Designing a nanobody against the ATP synthase epsilon chain

The site on this target, an ATP synthase epsilon chain from the Microgenomates group, consists mostly of strands, with exposed hydrophobic side chains among charged and polar ones. A binder faces the problem of covering the greasy parts while giving hydrogen-bond partners to the polar groups it buries. All structures and binding outcomes here come from computation, and none has been tested experimentally.

Target sequence: MQLKLDIITQEKHLLSDTVDQITAPAATGEVTILPNHIPLFTRLNDGIIRYRKGTTAIEYAVLGGFMDVAPGSHVTILADSAIRSADINLAKAEAAKAKAEAALQNKQSEVEFKLAEAALRKALLELKAARRHHGSNPLPSAA

Starting nanobody: DVQLVESGGGLVQPGGSLRLSCAASESIFRGYTMAWYRQGPGEQRELVAVIASKGYPRYADSVKGRFTISRDNAKNMVYLLMSNLRPEDTAVYYCNRGNSEPWGQGTQVTVSS

Backbone model:
Amino acid sequence: MQLKLDIITQEKHLLSDTVDQITAPAATGEVTILPNHIPLFTRLNDGIIRYRKGTTAIEYAVLGGFMDVAPGSHVTILADSAIRSADINLAKAEAAKAKAEAALQNKQSEVEFKLAEAALRKALLELKAARRHHGSNPLPSAA
Amino acid sequence: DVQLVESGGGLVQPGGSLRLSCAASESIFRGYTMAWYRQGPGEQRELVAVIASKGYPRYADSVKGRFTISRDNAKNMVYLLMSNLRPEDTAVYYCNRGNSEPWGQGTQVTVSS
């Protein structure tokens, strides 16, 4: 049996796929959703969602997310931002981190400070996701 | 016999308002995130608004501040209140639970002076 997984951001319907299991950082702790899971709605901590499709594991960095588990083995992730770990541009994420750090030091308005904090959290998560990233688990290929 | 029925479309002048409705069978609707999509002539279907099973709406930038998505879980209904309509909003509007089958026939919205 499998799950239908949808990941939706404010900009687009980012992913629609059939998967074997989903692991997500729910507010109460990490949860794994398998087919026929009972209905569940929960906020997600900013973090990495993993799902398996056959022998492949895929990761997304997700911020500002909710997980909505429906009765028919259908899981929807609603997020402010989501990106597949394999697609993260490390140089861009490092630049975003540096920019956010500089903005935090400039004694900005409360609004500007919170925007800079959010940008920093996003950059740090993307860097973490990209650095643990192997896009998929690498084969022992050096032999 | 899974069914989605969109209604409430029509011809309206720029700046006008329409309220779209989507009736869904309980098996499509209950516990699911629901969304409105639209498709203009010769265009691909695009996301307009989405609402989680517990009511957390999200909007495409092109409609934010003008459109409101809501749901009535007791009646298995999703609504899209469209205000300050523009010619660019002309499209067939569809409700759906994840950009996948089943799709309804949609409801035509035409904004023209």

Numbering runs sequentially along each chain and follows no antibody scheme. Replacements are always in the binder. Each round modifies the reference, the best design up to that point, and is compared with it.

Round 1 makes K54R in CDR2 and N99S in CDR3. K54 rests on target F41, and N99 only grazes target H13. The predicted binding verdict is favorable, and the variant becomes the reference. R54 stays on F41, while S99 lies lightly against target K4, D6 and H13. Binder R58 gains a hydrogen bond to the backbone of target G64, and binder G98 loses its backbone bond to K4. Serine may fit this polar patch more easily, but either replacement could be responsible.

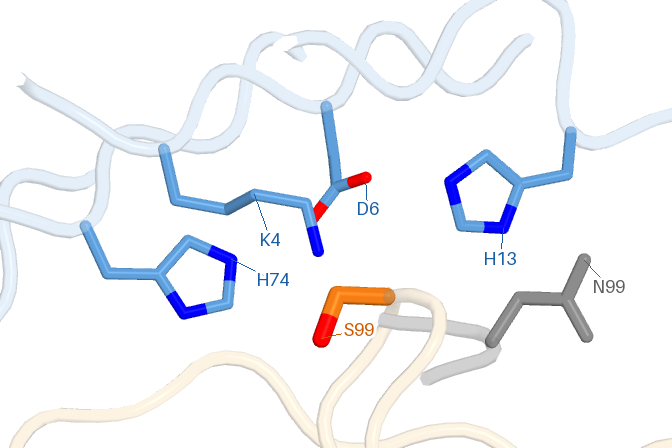
N99S beside target K4, D6, H13 and H74, with the old side chain in gray, the new one in orange and target residues in blue. These views use one predicted model apiece and draw its polar contacts as dashes; a bond that most other predictions lack is treated as absent in the text.

Round 2 combines Y59F in CDR2 with S99Y and S100D in CDR3. Y59 brushes target Q10, S99 skims the polar patch, and S100 hydrogen-bonds to target K4. The modelled grip neither tightens nor loosens appreciably, so the reference stays. F59 remains peripheral, Y99 lies against target H13, and D100 forms a salt bridge with K4 and a hydrogen bond to target S16. Exposed polar contacts like these may only repay the cost of displacing water.

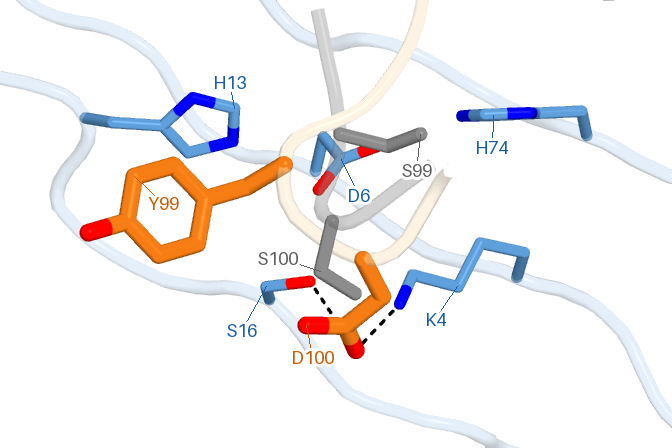
S99Y and S100D with target K4, D6, H13, S16 and H74.

Round 3 tries A52Y in CDR2 with S99H and S100T. A52 sits against target F41, S99 is near the polar patch, and S100 bonds to target K4. With these in place, the binder is expected to bind far worse, and they are dropped. No reliable pose emerges, so there are no new contacts to read. Tyrosine may be too large for the alanine's space, though this round cannot separate the three replacements.

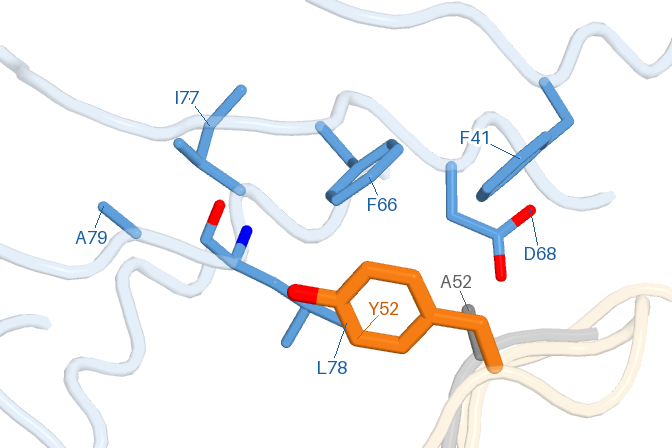
A52Y, laid onto the earlier design's pose, among target F41, F66, D68 and L78.

Round 4 makes G98P alone, at a CDR3 glycine in faint contact with target D6 and H13. The predicted affinity is higher, and proline is carried forward. Its ring rests on target D6 and I8, and its backbone hydrogen-bonds to target H74. The backbones of binder T33 and S99 gain bonds to target D68 and K4 respectively, and binder A52 now meets D68. Binder L47 leaves target K12, and S100 loses its bond to K4. Proline probably helps by adding nonpolar surface and stiffening the loop.

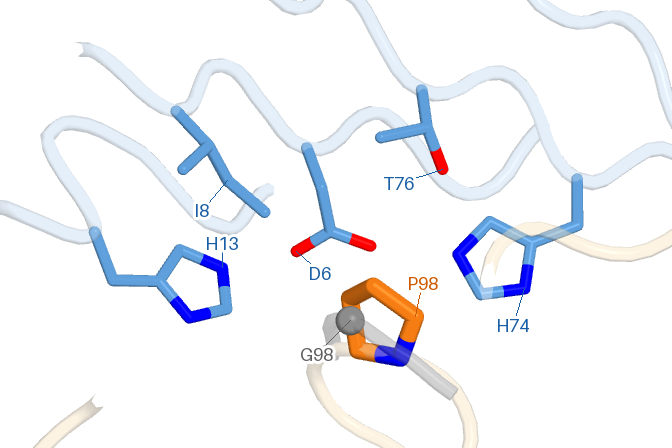
G98P with target D6, I8, H13, H74 and T76.

Round 5 tests A52F, where the alanine lies against target F41 and D68. Computed binding shows a large loss relative to the reference, which is kept. The complex again cannot be placed with confidence. This time the replacement is isolated, and it suggests that a space suited to a methyl group cannot take an aromatic ring.

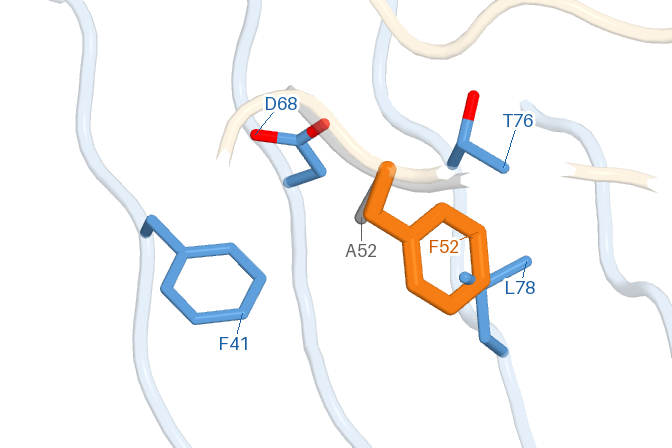
A52F, laid onto the earlier design's pose, among target F41, D68, T76 and L78.

Round 6 pairs S53K with R54S in CDR2. S53 hydrogen-bonds to target D68 through both backbone and side chain, and R54 covers target F41. The predicted verdict is strongly unfavorable, and neither is kept. K53 retains the backbone bond, makes a salt bridge with D68, and reaches target L40 and the backbone of V69. S54 still touches F41, but binder T33 loses its backbone bond to D68. Lysine may disturb the close fit around the aspartate, or serine may cover F41 too thinly.

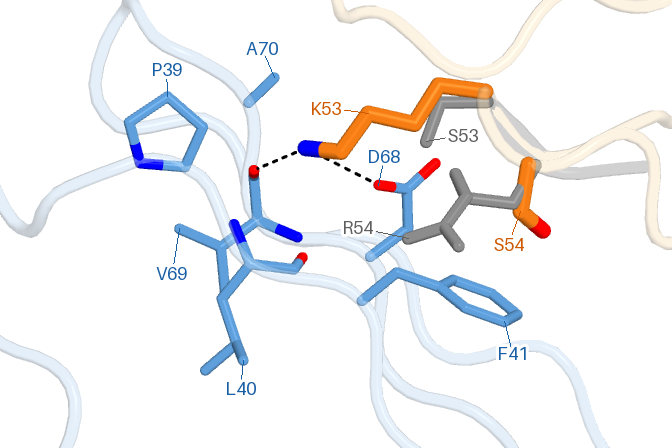
S53K and R54S with target L40, F41, D68 and V69.

Round 7 introduces G31W in CDR1, along with A52R and P98H. G31 skirts target D68 through P71, A52 meets target F41 and D68, and P98 rests on target D6 and I8. The modelled grip loosens greatly, and the reference stands. The binder adopts a different pose, with W31 grazing target Q10, R52 on target I8, Q10 and L78, and H98 over target R43, G64 and F66. The larger side chains probably cannot all fit the original arrangement, consistent with crowding at position 52.

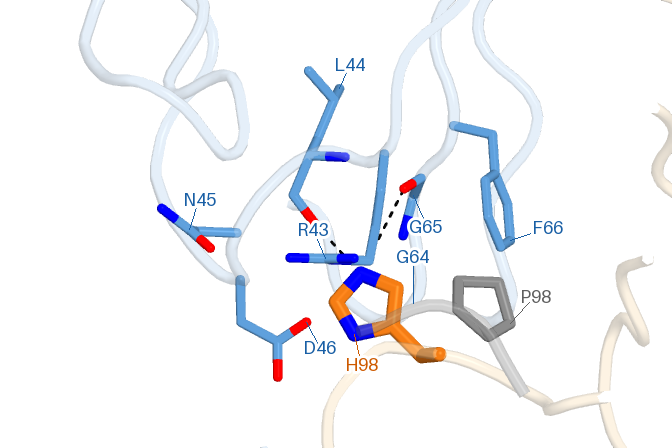
P98H, with the old binder laid onto the new pose, near target R43, L44, G64, G65 and F66.

Round 8 makes Y56R in CDR2, where tyrosine lies across target F41 and F66. The variant is expected to bind about as well as the reference and is not adopted. R56 keeps the contact with F66 but loses the one with F41. Arginine's long chain and flat end can lie against a ring, which may let it stand in for tyrosine.

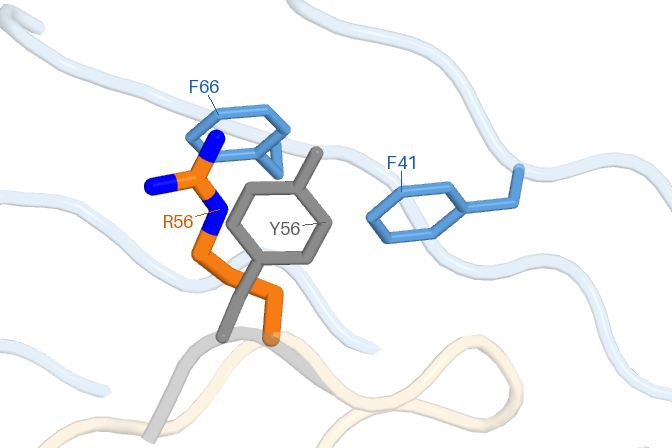
Y56R beside target F41 and F66.

Round 9 brings together R30W in CDR1 and Y56L and R58M in CDR2. R30 hardly reaches target P71, Y56 spans target F41 and F66, and R58 forms a salt bridge with target D80. The predicted affinity is higher, and all three enter the reference. W30 lies against target P39 and P71, and L56 holds both phenylalanines. M58 gives up the salt bridge to settle along target I8, T9, Q10 and L78. Covering more nonpolar surface likely outweighs the lost charge pair, although no single replacement can be credited.

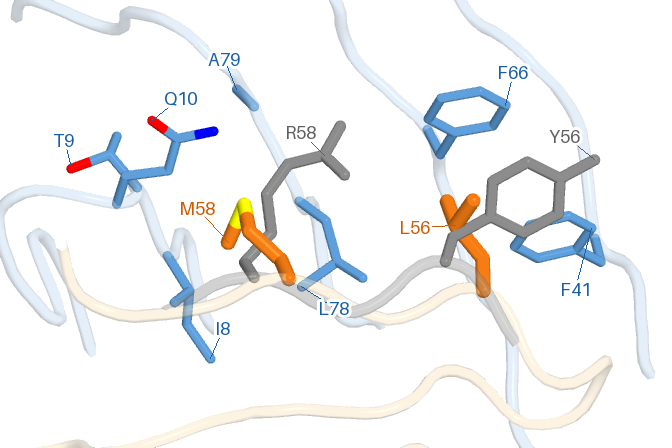
R58M and Y56L with target I8, T9, Q10, F41, F66 and L78.

Round 10 applies G31A and L56V. G31 lightly borders target D68 through P71, and L56 contacts target F41 and F66. Computed binding shows a loss, so the reference is unchanged. V56 still meets both rings, and binder A31 and I28 now touch P71, but binder Y32 loses its hydrogen bond to the backbone of target G72. The added methyl may shift CDR1, or the shorter valine may cover the rings less fully.

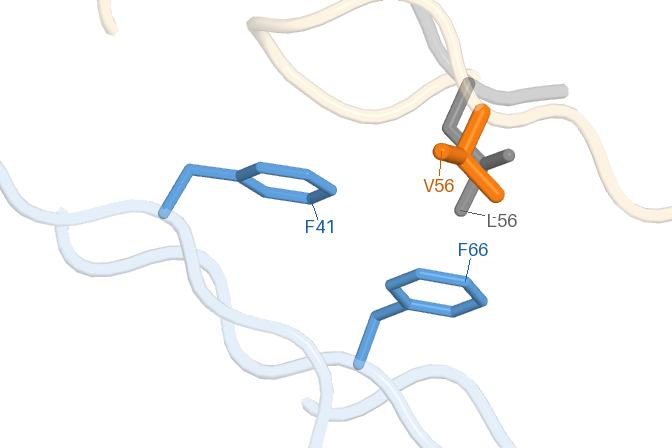
L56V beside target F41 and F66.

Round 11 restores three starting residues through R54K, P98G and S99N. R54 lies on target F41 and P98 on target D6 and I8. In the current reference, S99 hydrogen-bonds to target D6, H13 and S16, and through its backbone to K4. The predicted verdict is unfavorable, and the reversions are discarded. K54 keeps F41, but G98 offers only a backbone bond to K4, and N99 merely brushes H13. Losing the proline's packing and the serine's bonds is the likely cost, in line with rounds 1 and 4.

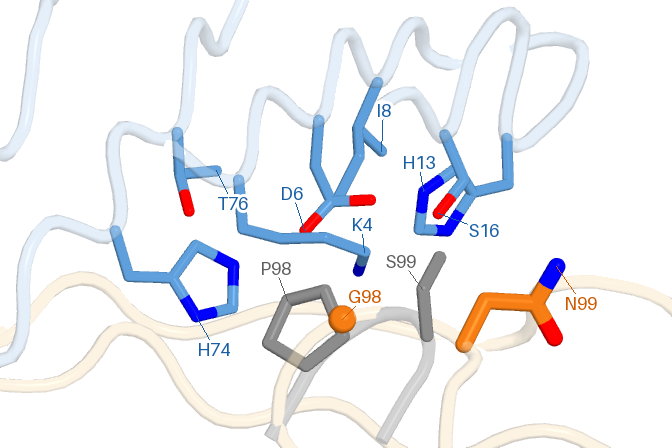
P98G and S99N with target K4, D6, I8, H13 and S16.

Round 12 makes R54K, M58F and S99P. R54 covers target F41, M58 runs along target I8 through Q10 and L78, and S99 bonds to the polar patch. The modelled grip loosens sharply, and the reference is retained. K54 stays on F41, while F58 touches target Q10, L78 and A79 but leaves I8 and T9. P99 rests on target D6, which binder P98 leaves while regaining a backbone bond to target H74. Proline has neither a hydroxyl nor a backbone NH to replace the serine's bonds, and the rigid phenylalanine may fit less well than methionine.

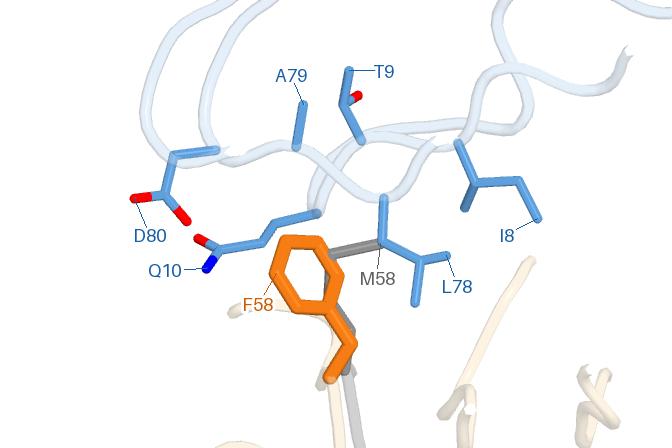
M58F with target I8, T9, Q10, L78 and A79.

Round 13 combines Y32I in CDR1 with R54S and Y59S. Y32 lies against target A70, P71 and H74 and bonds to the backbone of G72. R54 sits on target F41, and Y59 grazes target Q10. The binder is expected to bind far worse, and the set is dropped. I32 retains only A70, S54 and S59 keep their predecessors' partners, and binder S99 loses its bond to target H13. The missing tyrosine ring and hydroxyl are a plausible cause, though R54S may contribute.

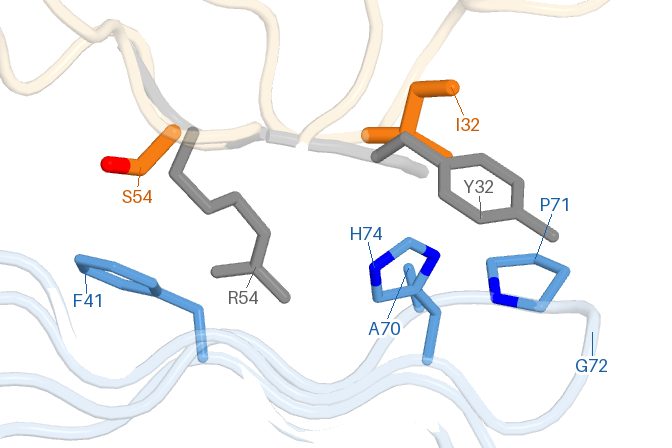
Y32I and R54S with target F41, A70, P71, G72 and H74.

Round 14 tries T33Y in CDR1 with R54S and S100T. T33 bonds to target D68 through backbone and side chain and touches target T76. R54 covers target F41, and S100 has only slight contact with target K4 and H74. The predicted affinity is much lower, so nothing is carried forward. No dependable pose is found. Tyrosine may overfill the space beside D68, but its effect is not isolated.

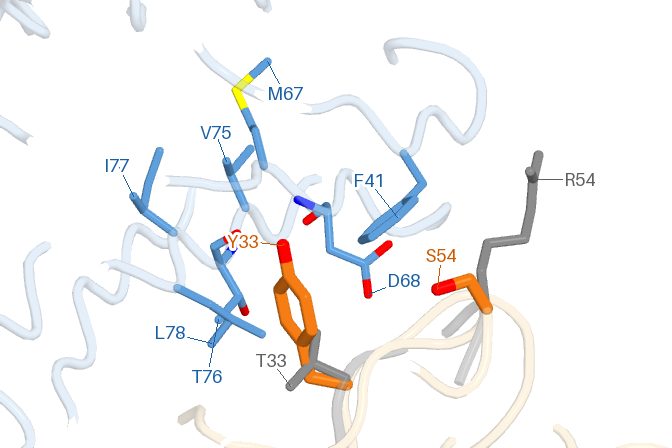
T33Y and R54S, laid onto the earlier design's pose, near target F41, D68, T76 and L78.

Round 15 makes S53Y and L56F. S53 is hydrogen-bonded to target D68, and L56 lies on target F41 and F66. Computed binding shows a large loss, and the reference stays. F56 keeps both rings and adds target L78. Y53 retains only the backbone bond to D68 and moves onto target A70 and P71, while binder Y32 loses those contacts and its bond to target G72. Binder T33, P98 and S99 gain contacts, but these apparently do not compensate for one tyrosine displacing the other.

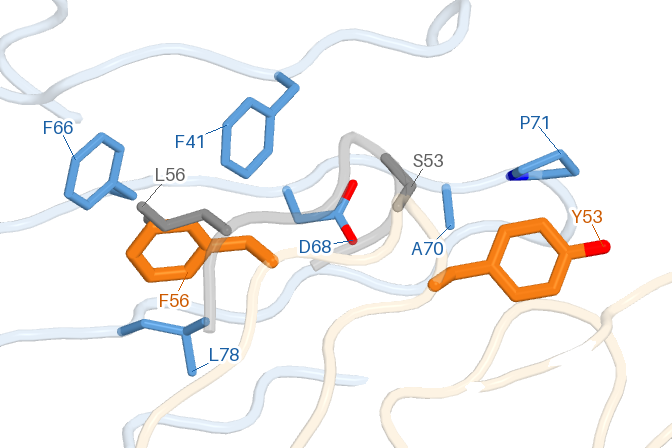
L56F and S53Y with target F41, F66, D68, A70, P71 and L78.

The best design overall is the reference from round 9, which carries R30W, K54R, Y56L, R58M, G98P and N99S. It is predicted to bind far better than the starting nanobody, with a confidently modelled interface.

Final sequence: DVQLVESGGGLVQPGGSLRLSCAASESIFWGYTMAWYRQGPGEQRELVAVIASRGLPMYADSVKGRFTISRDNAKNMVYLLMSNLRPEDTAVYYCNRPSSEPWGQGTQVTVSS

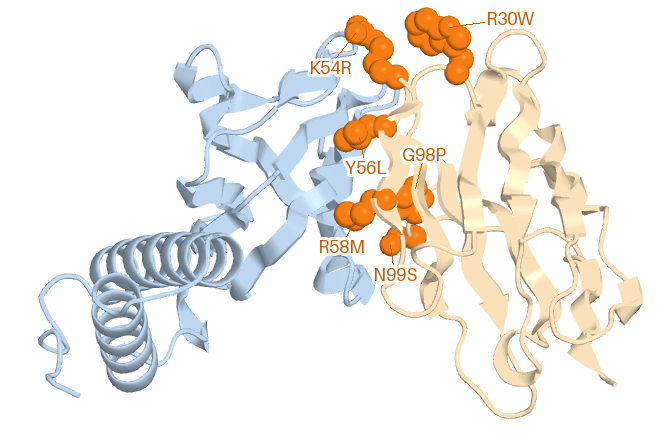
The whole final complex, with the target in pale blue, the binder in pale orange and side chains that differ from the start as orange spheres.

For this target, the predictions favor small residues at the center of the interface: binder T33 and S53 hydrogen-bonding to target D68, and A52 against target F41. Around them they favor nonpolar cover, with binder V50 and M58 on target I8 and L78, L56 on target F41 and F66, and W30 on target P39 and P71. Position 56 also accepts tyrosine or arginine in the background tested. Binder Y32 supplies a ring and hydroxyl at target A70 through H74. In CDR3, the preference is for a rigid P98 on target D6 and I8, followed by a small polar S99 facing target K4, D6, H13 and S16. A long side chain at binder position 54 appears preferable, since every serine variant fares much worse, although always alongside other replacements.

The predictions argue against bulk at binder position 52 and, less directly, at 33 and 53, and against changes that unseat Y32. Variants that add salt bridges to target K4 or D68 bring no predicted gain, so matching shape and preserving the existing hydrogen bonds appear to matter more here than adding charge.